Mutating an antibody Fv against a TACK group antitoxin

An arginine on one of the target's helices sat in the middle of this site, reached by the CDR3 loops of both antibody chains. The target was an antitoxin from the TACK group of archaea, possibly just one domain of it. Every structure and effect described here was computed, and none of it rests on a binding measurement.

Target sequence: MPTTIQVSEKTKRELLKFASELQARLGRRVSFDEAIMTLLEERRRVKVARERLRSMKGILRGKKEAVEALISELRAQEVERLERLRRSARETLD

Starting Fv: VH: EVQLVESGGGLVQPGGSLRLSCAASGFTFSNLVMTWVRQAPGKGLEWVSVIILDVYTNYADSVKGRFTISRHNSKNTLFLQMNSLRAEDTAVYYCAREGLSPDMYVWGQGTTVTVSS VL: DIQMTQSPSSLSASVGDRVTITCRASQSISENLNWYQQKPGKAPKLLIFAADLLETGAPSRFSGSGSGTDFTLTISSLQPEDFATYYCQQGYNVRPWTFGQGTKLEIK

The two are predicted to dock like this:
Amino acid sequence: MPTTIQVSEKTKRELLKFASELQARLGRRVSFDEAIMTLLEERRRVKVARERLRSMKGILRGKKEAVEALISELRAQEVERLERLRRSARETLD
Amino acid sequence: EVQLVESGGGLVQPGGSLRLSCAASGFTFSNLVMTWVRQAPGKGLEWVSVIILDVYTNYADSVKGRFTISRHNSKNTLFLQMNSLRAEDTAVYYCAREGLSPDMYVWGQGTTVTVSS
Amino acid sequence: DIQMTQSPSSLSASVGDRVTITCRASQSISENLNWYQQKPGKAPKLLIFAADLLETGAPSRFSGSGSGTDFTLTISSLQPEDFATYYCQQGYNVRPWTFGQGTKLEIK
């Protein structure tokens, strides 16, 4: 069942901006609920990724080239993830 | 699209050797973190080994000293050299690429190893 | 190493039932717990990661909960295609990966 929350005007503007960006990326309408959930899930994913990165850097301590490779791999995986999300959204609209 | 395809499984006698391969496609980097996981018939999933680039490897106690994980970065290929094979090594062997987030993990479809007289 | 204990080992249920599977870690793993579905002859398929985040494309009847050592996978209304074995797994805070022993879900 839907509920309500009070937010500042600034917060509302930032949510609208994010929702619009998300709609452009996905090519379909995005509700405020979906936009908020997307932000919360991204925050959780970033936390998970940071904890993993910290663990990996510990293992790779003293190996500068390996750390550089790790960063490059992470950037490549983010591109891959975005492509997967775009493909999924396009299939939904079909 | 990221894909992993395992090969090299087969029937082998106890004490024998086998080399598994895992070919990666759809990503352009060094396959930073690669893992082998196995599953014996009717049993659960068991982690076997991990490699991070060419600088770190680790193994399950059950295979340590007998199995060697390695990689060939220019061919996007991961290997598992299995020596002194035992009946309990009979399993489907999966390779996997690890990501920073589990939703970026990629699994192969598996290759079957049977160790039997 | 972190041991993962899953319960129950097997379960029979009817279409439409609510099903709950639990997983307990031998030490705190925070929220770093994944759930996989595996059908015979197939590789494991991710359903839930980070304890409660639903994988893209996974049915919304699947949900996860928990933090620390105790985790739960719930199927709100069982469907015929949910006939599978389910595994919990940790492996991005502590190496090596460790899996629960699995829960085989059979549909009556």
């Amino acid at each position: 069942m839907p509920t309500t929350i009070q937010v500042s005007e600034k917060t509302k503007r930032e949510l609208l901006k994010f929702a619009s960006e998300l709609q452009a990326r996905l090519g379909r309408r995005v509700s405020f609920d979906e936009a908020i959930m997307t932000l919360l899930e991204e925050r959780r994913r970033v936390k998970v990724a940071r904890e993993r990165l910290r663990s990996m850097k510990g293992i790779l301590r003293g190996k500068k080239e390996a750390v550089e490779a790790l960063i490059s791999e992470l950037r490549a995986q983010e591109v891959e993830r975005l492509e997967r999300l775009r493909r999924s959204a396009r299939e939904t609209l079909d | 699209e990221v894909q992993l395809v395992e090969s090299g499984g087969g029937l082998v006698q106890p004490g024998g050797s086998l080399r598994l391969s895992c070919a990666a496609s759809g990503f352009t980097f060094s396959n930073l973190v690669m893992t082998w996981v196995r599953q014996a018939p009717g049993k659960g999933l068991e982690w076997v080994s991990v490699i991070i680039l060419d600088v770190y490897t680790n193994y399950a106690d059950s295979v340590k000293g007998r199995f060697t994980i390695s990689r060939h970065n220019s061919k996007n290929t991961l290997f598992l050299q299995m020596n002194s094979l035992r009946a309990e090594d009979t399993a489907v062997y999966y390779c996997a690429r690890e990501g920073l987030s589990p939703d970026m993990y990629v699994w192969g479809q598996g290759t079957t190893v049977t160790v039997s007289s | 190493d972190i041991q993962m204990t899953q319960s129950p080992s097997s379960l029979s249920a009817s279409v439409g039932d609510r099903v709950t599977i639990t997983c307990r870690a031998s030490q705190s793993i925070s929220e770093n717990l994944n759930w996989y579905q595996q059908k015979p002859g197939k590789a494991p398929k991710l359903l839930i990661f980070a304890a409660d985040l639903l994988e893209t494309g996974a049915p919304s009847r699947f949900s996860g909960s928990g933090s620390g050592t105790d985790f739960t996978l719930t199927i709100s209304s069982l469907q015929p295609e949910d006939f599978a074995t389910y595994y919990c797994q940790q492996g991005y805070n502590v190496r090596p990966w460790t899996f629960g022993q699995g829960t085989k879900l059979e549909i009556k």

Numbering runs sequentially along each chain, and residues marked heavy or light belong to the antibody. That central arginine was target R52. Nearby lay more arginines (target R44, R45 and R84), a hydrophobic patch (target M56, I59 and L60) and a largely polar helix face carrying target E73, Q77 and E80. Each variant was built on the baseline, the best design up to that point, and compared with it.

The first variant combined heavy F29->W and heavy Y56->S, and computed binding went down. The phenylalanine had rested against target E73 and A76, and the tyrosine against target I59. Neither replacement kept a lasting contact, and heavy V33 lost target M56. Serine was probably too small to cover the hydrophobic patch, though the tryptophan may have cost something too.

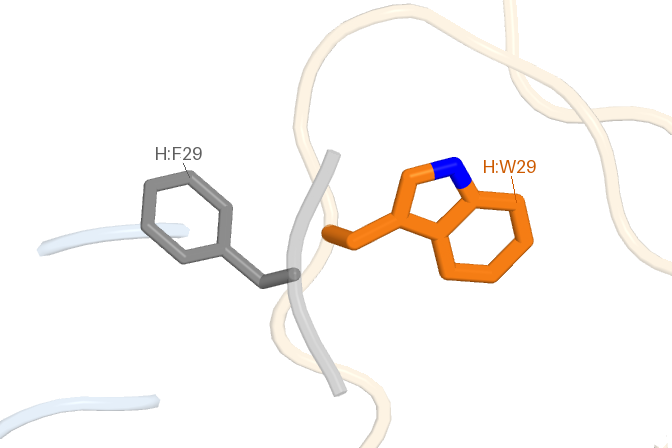
Heavy F29->W, with the old binder laid onto the new pose and no target residue near enough to draw; close-ups show old side chains in gray, new ones in orange and target residues in blue. Each close-up shows one of several predicted models, with close polar atoms joined by dashes; the text goes by what most predictions agree on, which may be fewer bonds.

Light A50->Q with light T56->Y came out far behind in the prediction. The glutamine kept the backbone hydrogen bond to target R44 and added contact with target V48, while the tyrosine settled against target L85, which threonine had only grazed. However, light G91 lost its backbone hydrogen bond to target R52, and heavy L100 left target L53. The extra bulk may have shifted the antibody off its central contacts.

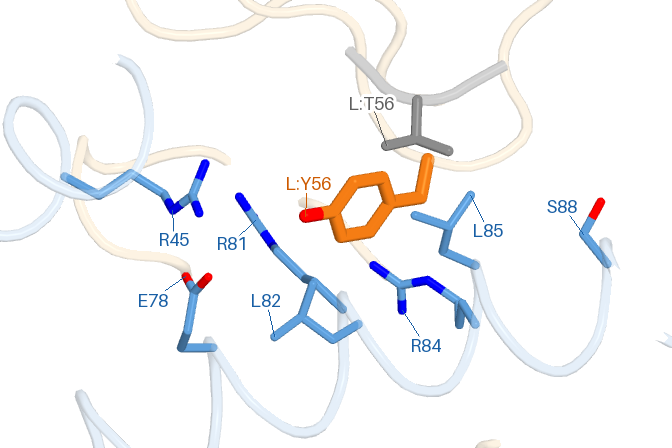
Light T56->Y with target R81, R84, L85 and S88.

Heavy N31->D left computed binding about level and was not kept. The asparagine had only brushed target E73, and the aspartate put a negative charge near that glutamate. Any repulsion at this edge was apparently mild, or offset by a new contact between heavy L100 and target M56.

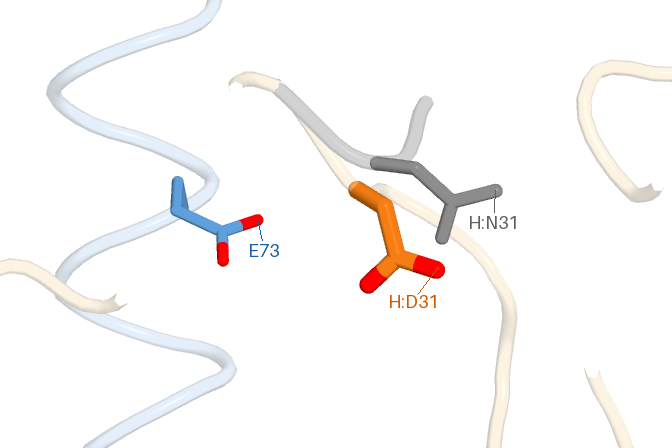
Heavy N31->D with target E73.

Pairing heavy I52->P with light D52->R gave a predicted loss. The isoleucine had covered target I59 and L60, and proline held neither. The aspartate had formed a salt bridge with target R44, whereas arginine set one positive charge against another. Either change was a plausible cause.

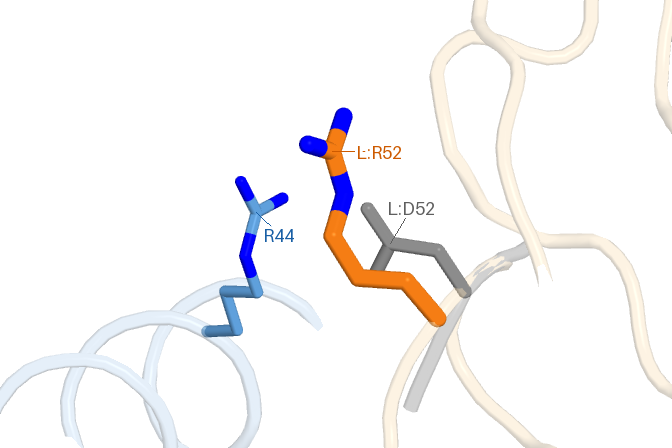
Light D52->R with target R44.

With heavy D103->V and heavy Y105->P, the antibody was much less likely to bind, by the model. The aspartate had formed salt bridges with target R45 and R84, and the tyrosine had hydrogen bonded to target R52. No reliable placement emerged for the variant, so its contacts could not be read. Valine cannot pair with arginine, and proline lacks the hydroxyl and may have distorted CDR-H3.

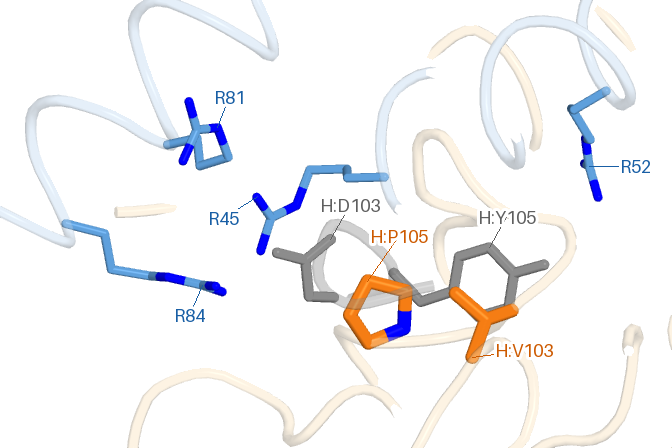
Heavy D103->V and Y105->P, laid onto the earlier design's pose, with target R45, R52, R81 and R84.

Heavy M104->N made no real difference to the prediction. Methionine had lain along target E80 and R81, and asparagine kept only R81. The salt bridge from light E55 to target R84 also disappeared, suggesting some tolerance in this corner. The starting design remained the baseline.

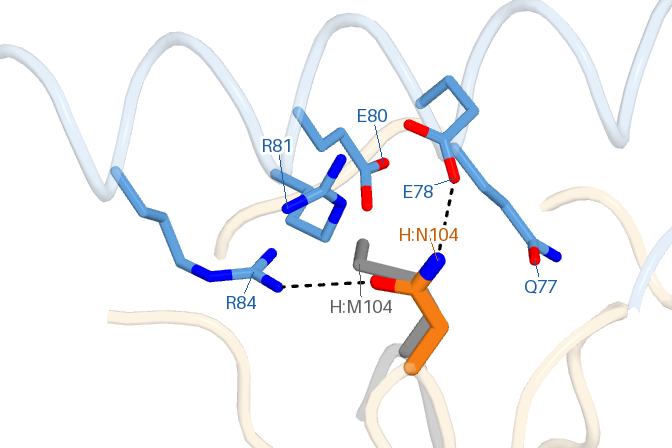
Heavy M104->N with target Q77, E80, R81 and R84.

The variant carrying heavy I52->L and light Y92->I was expected to be a weaker binder. Leucine still touched target I59 and L60, and isoleucine still touched target R52, so the mutated residues' own contacts explained little. The backbone hydrogen bond from light G91 to target R52 was lost again, perhaps because the neighboring beta-branched isoleucine altered the loop.

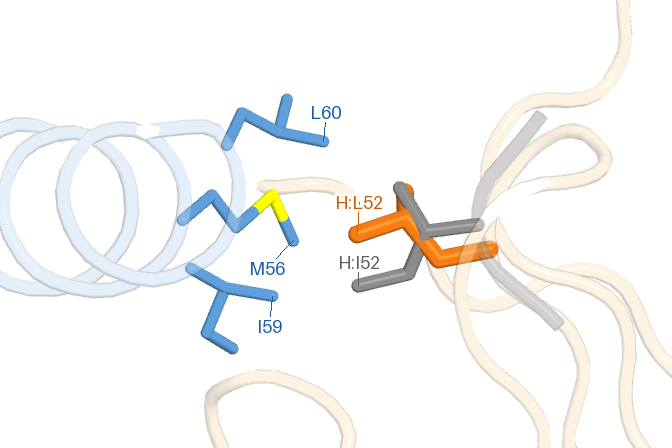
Heavy I52->L with target M56, I59 and L60.

Light Y92->N, on its own, came out roughly even and was set aside. The tyrosine's packing against target R52 gave way to a backbone hydrogen bond with the same residue, while heavy L32 slipped off target L70. An aromatic ring therefore seemed dispensable here.

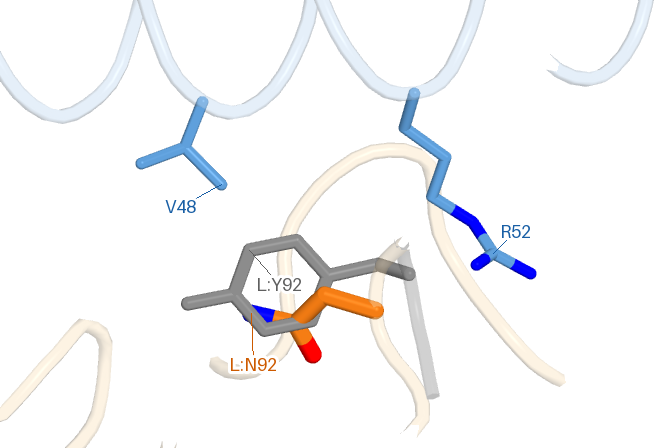
Light Y92->N with target V48 and R52.

After heavy L53->E, computed binding hardly moved, and the baseline stood. Leucine and glutamate both lay against target A66. The carbon stem of glutamate could presumably supply that modest contact while its charge stayed in solvent.

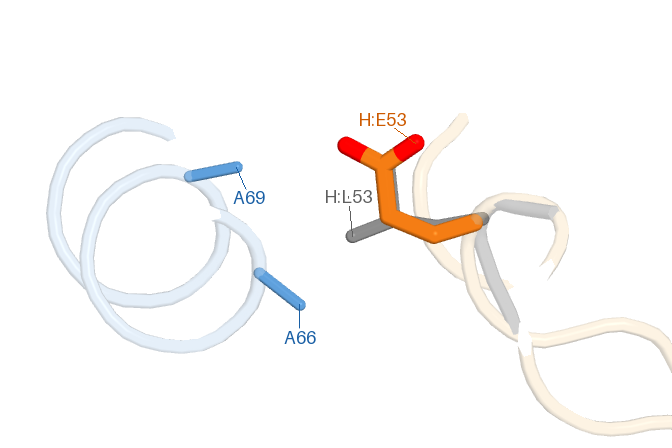
Heavy L53->E with target A66 and A69.

Heavy S101->Q made computed binding go up. Serine had leaned on target R45. Glutamine reached the other helix instead, fitting against target L74, Q77 and E78 and hydrogen bonding to the backbone of L74, while its own backbone bonded to Q77. Next door, heavy L100 traded target A49 and L53 for M56 and E73. A long, neutral side chain with a polar tip appeared to suit this spot, since it could both pack and bond. This variant became the baseline.

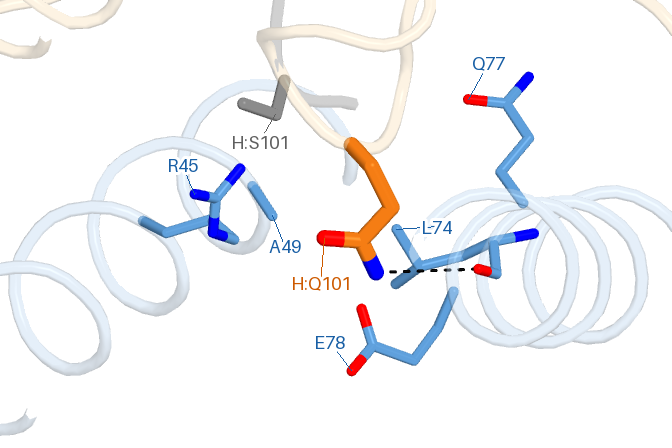
Heavy S101->Q with target R45, L74, Q77 and E78.

Heavy Q101->N together with light V94->W fell behind that new baseline in the prediction. Asparagine, one methylene shorter, gave up target L74, Q77 and E78 and turned to target R45, bonding to its backbone. Heavy E98 also lost its backbone bond to target Q77. Valine had touched target M56, and tryptophan spread further, over R52, S55 and I59, with a hydrogen bond to S55. Lost reach at heavy 101 was a likely explanation, but the tryptophan's effect was not isolated.

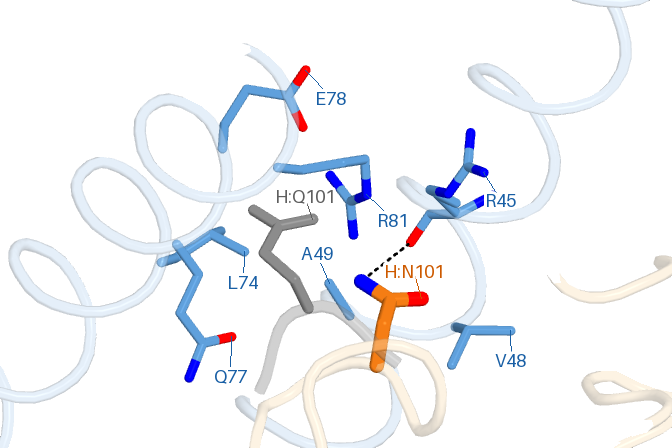
Heavy Q101->N with target R45, L74, Q77 and E78.

Heavy L32->I was about neutral in the prediction and was not adopted. Leucine had contacted target E73, and isoleucine added A69, L70 and a backbone hydrogen bond to E73. Those extra contacts brought no clear computed benefit.

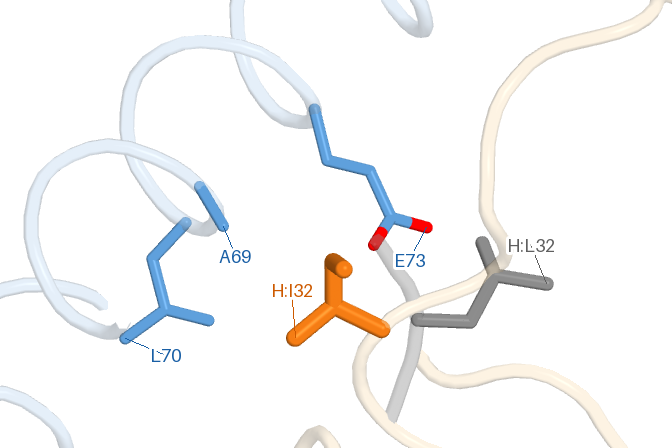
Heavy L32->I with target A69, L70 and E73.

Heavy E98->F plus heavy M104->D was less likely to bind, by the model. The glutamate had made a salt bridge to target R52, touched M56 and bonded through its backbone to Q77, and phenylalanine kept none of this. Methionine had covered target Q77, E80 and R81, while aspartate only skimmed Q77. Since asparagine had been tolerated at heavy 104, the missing salt bridge was the natural suspect, although an acid near target E80 could also have hurt.

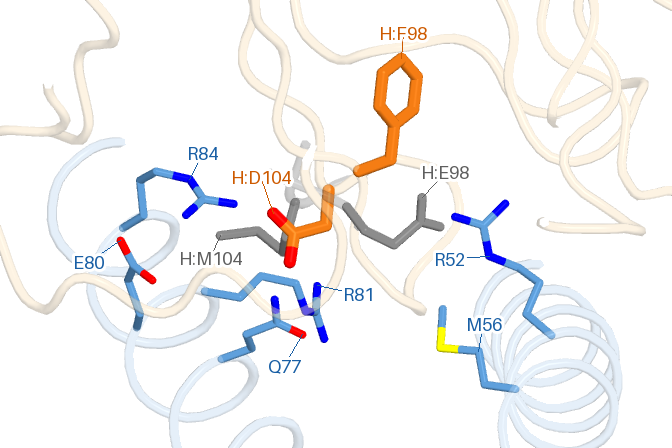
Heavy E98->F and M104->D with target R52, Q77, E80 and R81.

Light S30->H with light A50->Q produced a large predicted loss. Serine had hydrogen bonded to target K47 and E51, and histidine found no stable partner. Glutamine made the same contacts as alanine, with target R44 and V48, but heavy Y105 lost its bond to target R52 and heavy P102 left target R45. Both variants with glutamine at light 50 had now fared badly, hinting at limited room there, though it was never tested alone.

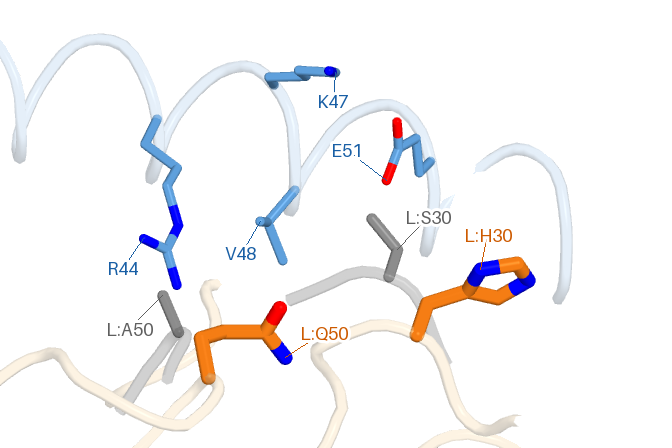
Light S30->H and A50->Q with target R44, K47, V48 and E51.

For heavy N31->S with heavy I52->P, computed binding dropped sharply. Heavy 31 stayed on the fringe of target A69 and E73 with either side chain. Proline again lost the isoleucine's hydrophobic contacts, here target I59, L60 and L70, and heavy R97 and E98 both let go of target Q77. With heavy 31 so peripheral, the proline was the more probable cause.

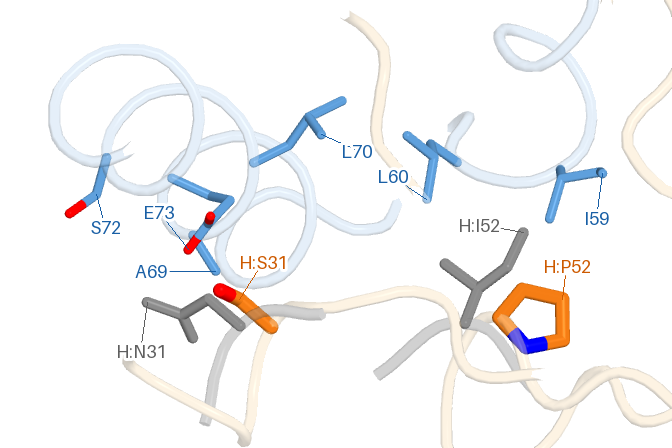
Heavy N31->S and I52->P with target I59, L60, L70 and E73.

Light R95->W was expected to give a weaker binder. Arginine had touched target I59, and tryptophan covered both I59 and M56, a reasonable chemical match. Yet light S30 lost its hydrogen bonds to target K47 and E51. The large ring may have nudged the light chain out of its preferred position.

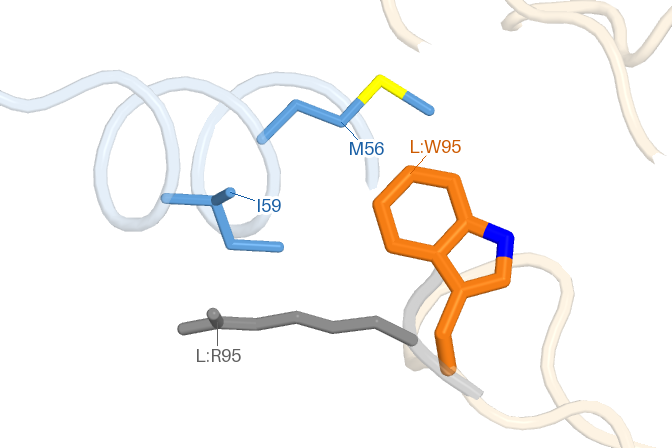
Light R95->W with target M56 and I59.

Light E31->Y with light R95->Q came out ahead in the prediction. The glutamate had touched target R44 and formed a salt bridge with K47, but it also sat near the like charge of target E51. Tyrosine removed that conflict and lay along R44 and K47, whose long side chains suit an aromatic ring. Glutamine largely withdrew from target I59, while neighboring light V94 gained target R52 and S55, including a backbone hydrogen bond to S55. Light S30 lost its bond to target K47 but kept E51. The credit could not be divided between the mutations, and both were carried forward.

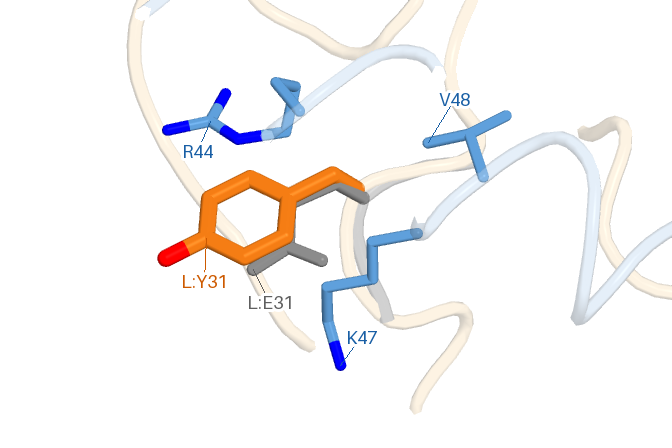
Light E31->Y with target R44, K47 and V48.

That variant was the best overall, differing from the start by heavy S101->Q, light E31->Y and light R95->Q. It was predicted to be a far stronger binder than the starting Fv, and its interface was modelled with confidence.

Final Fv: VH: EVQLVESGGGLVQPGGSLRLSCAASGFTFSNLVMTWVRQAPGKGLEWVSVIILDVYTNYADSVKGRFTISRHNSKNTLFLQMNSLRAEDTAVYYCAREGLQPDMYVWGQGTTVTVSS VL: DIQMTQSPSSLSASVGDRVTITCRASQSISYNLNWYQQKPGKAPKLLIFAADLLETGAPSRFSGSGSGTDFTLTISSLQPEDFATYYCQQGYNVQPWTFGQGTKLEIK

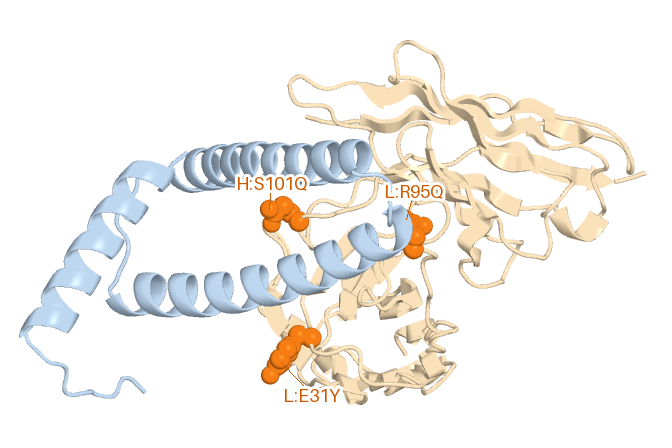
The whole final complex, with the target pale blue, the antibody pale orange and side chains that differ from the start as orange spheres.

Taken together, the predictions favored acidic and hydrogen bonding partners for the target's arginines: heavy E98, heavy Y105 and the light G91 backbone for target R52, heavy D103 for target R45 and R84, and light D52 for target R44. They favored glutamine at heavy 101 to reach target L74, Q77 and E78, and hydrophobic cover for target M56, I59 and L60 from isoleucine at heavy 52 and tyrosine at heavy 56. On the light chain, they preferred small residues at 30 and 50, and tyrosine at 31 paired with glutamine at 95. Much of this support came from double mutations, so the individual assignments remained inferences.

Heavy 31, 32, 53 and 104 and light 92 each accepted a single substitution with little computed effect. The predictions argued against proline at heavy 52 or 105, removing the acids that faced the target's arginines, and adding bulk at light 50 or 95. Extra contacts at a mutated residue were a poor guide to computed binding when hydrogen bonds elsewhere gave way.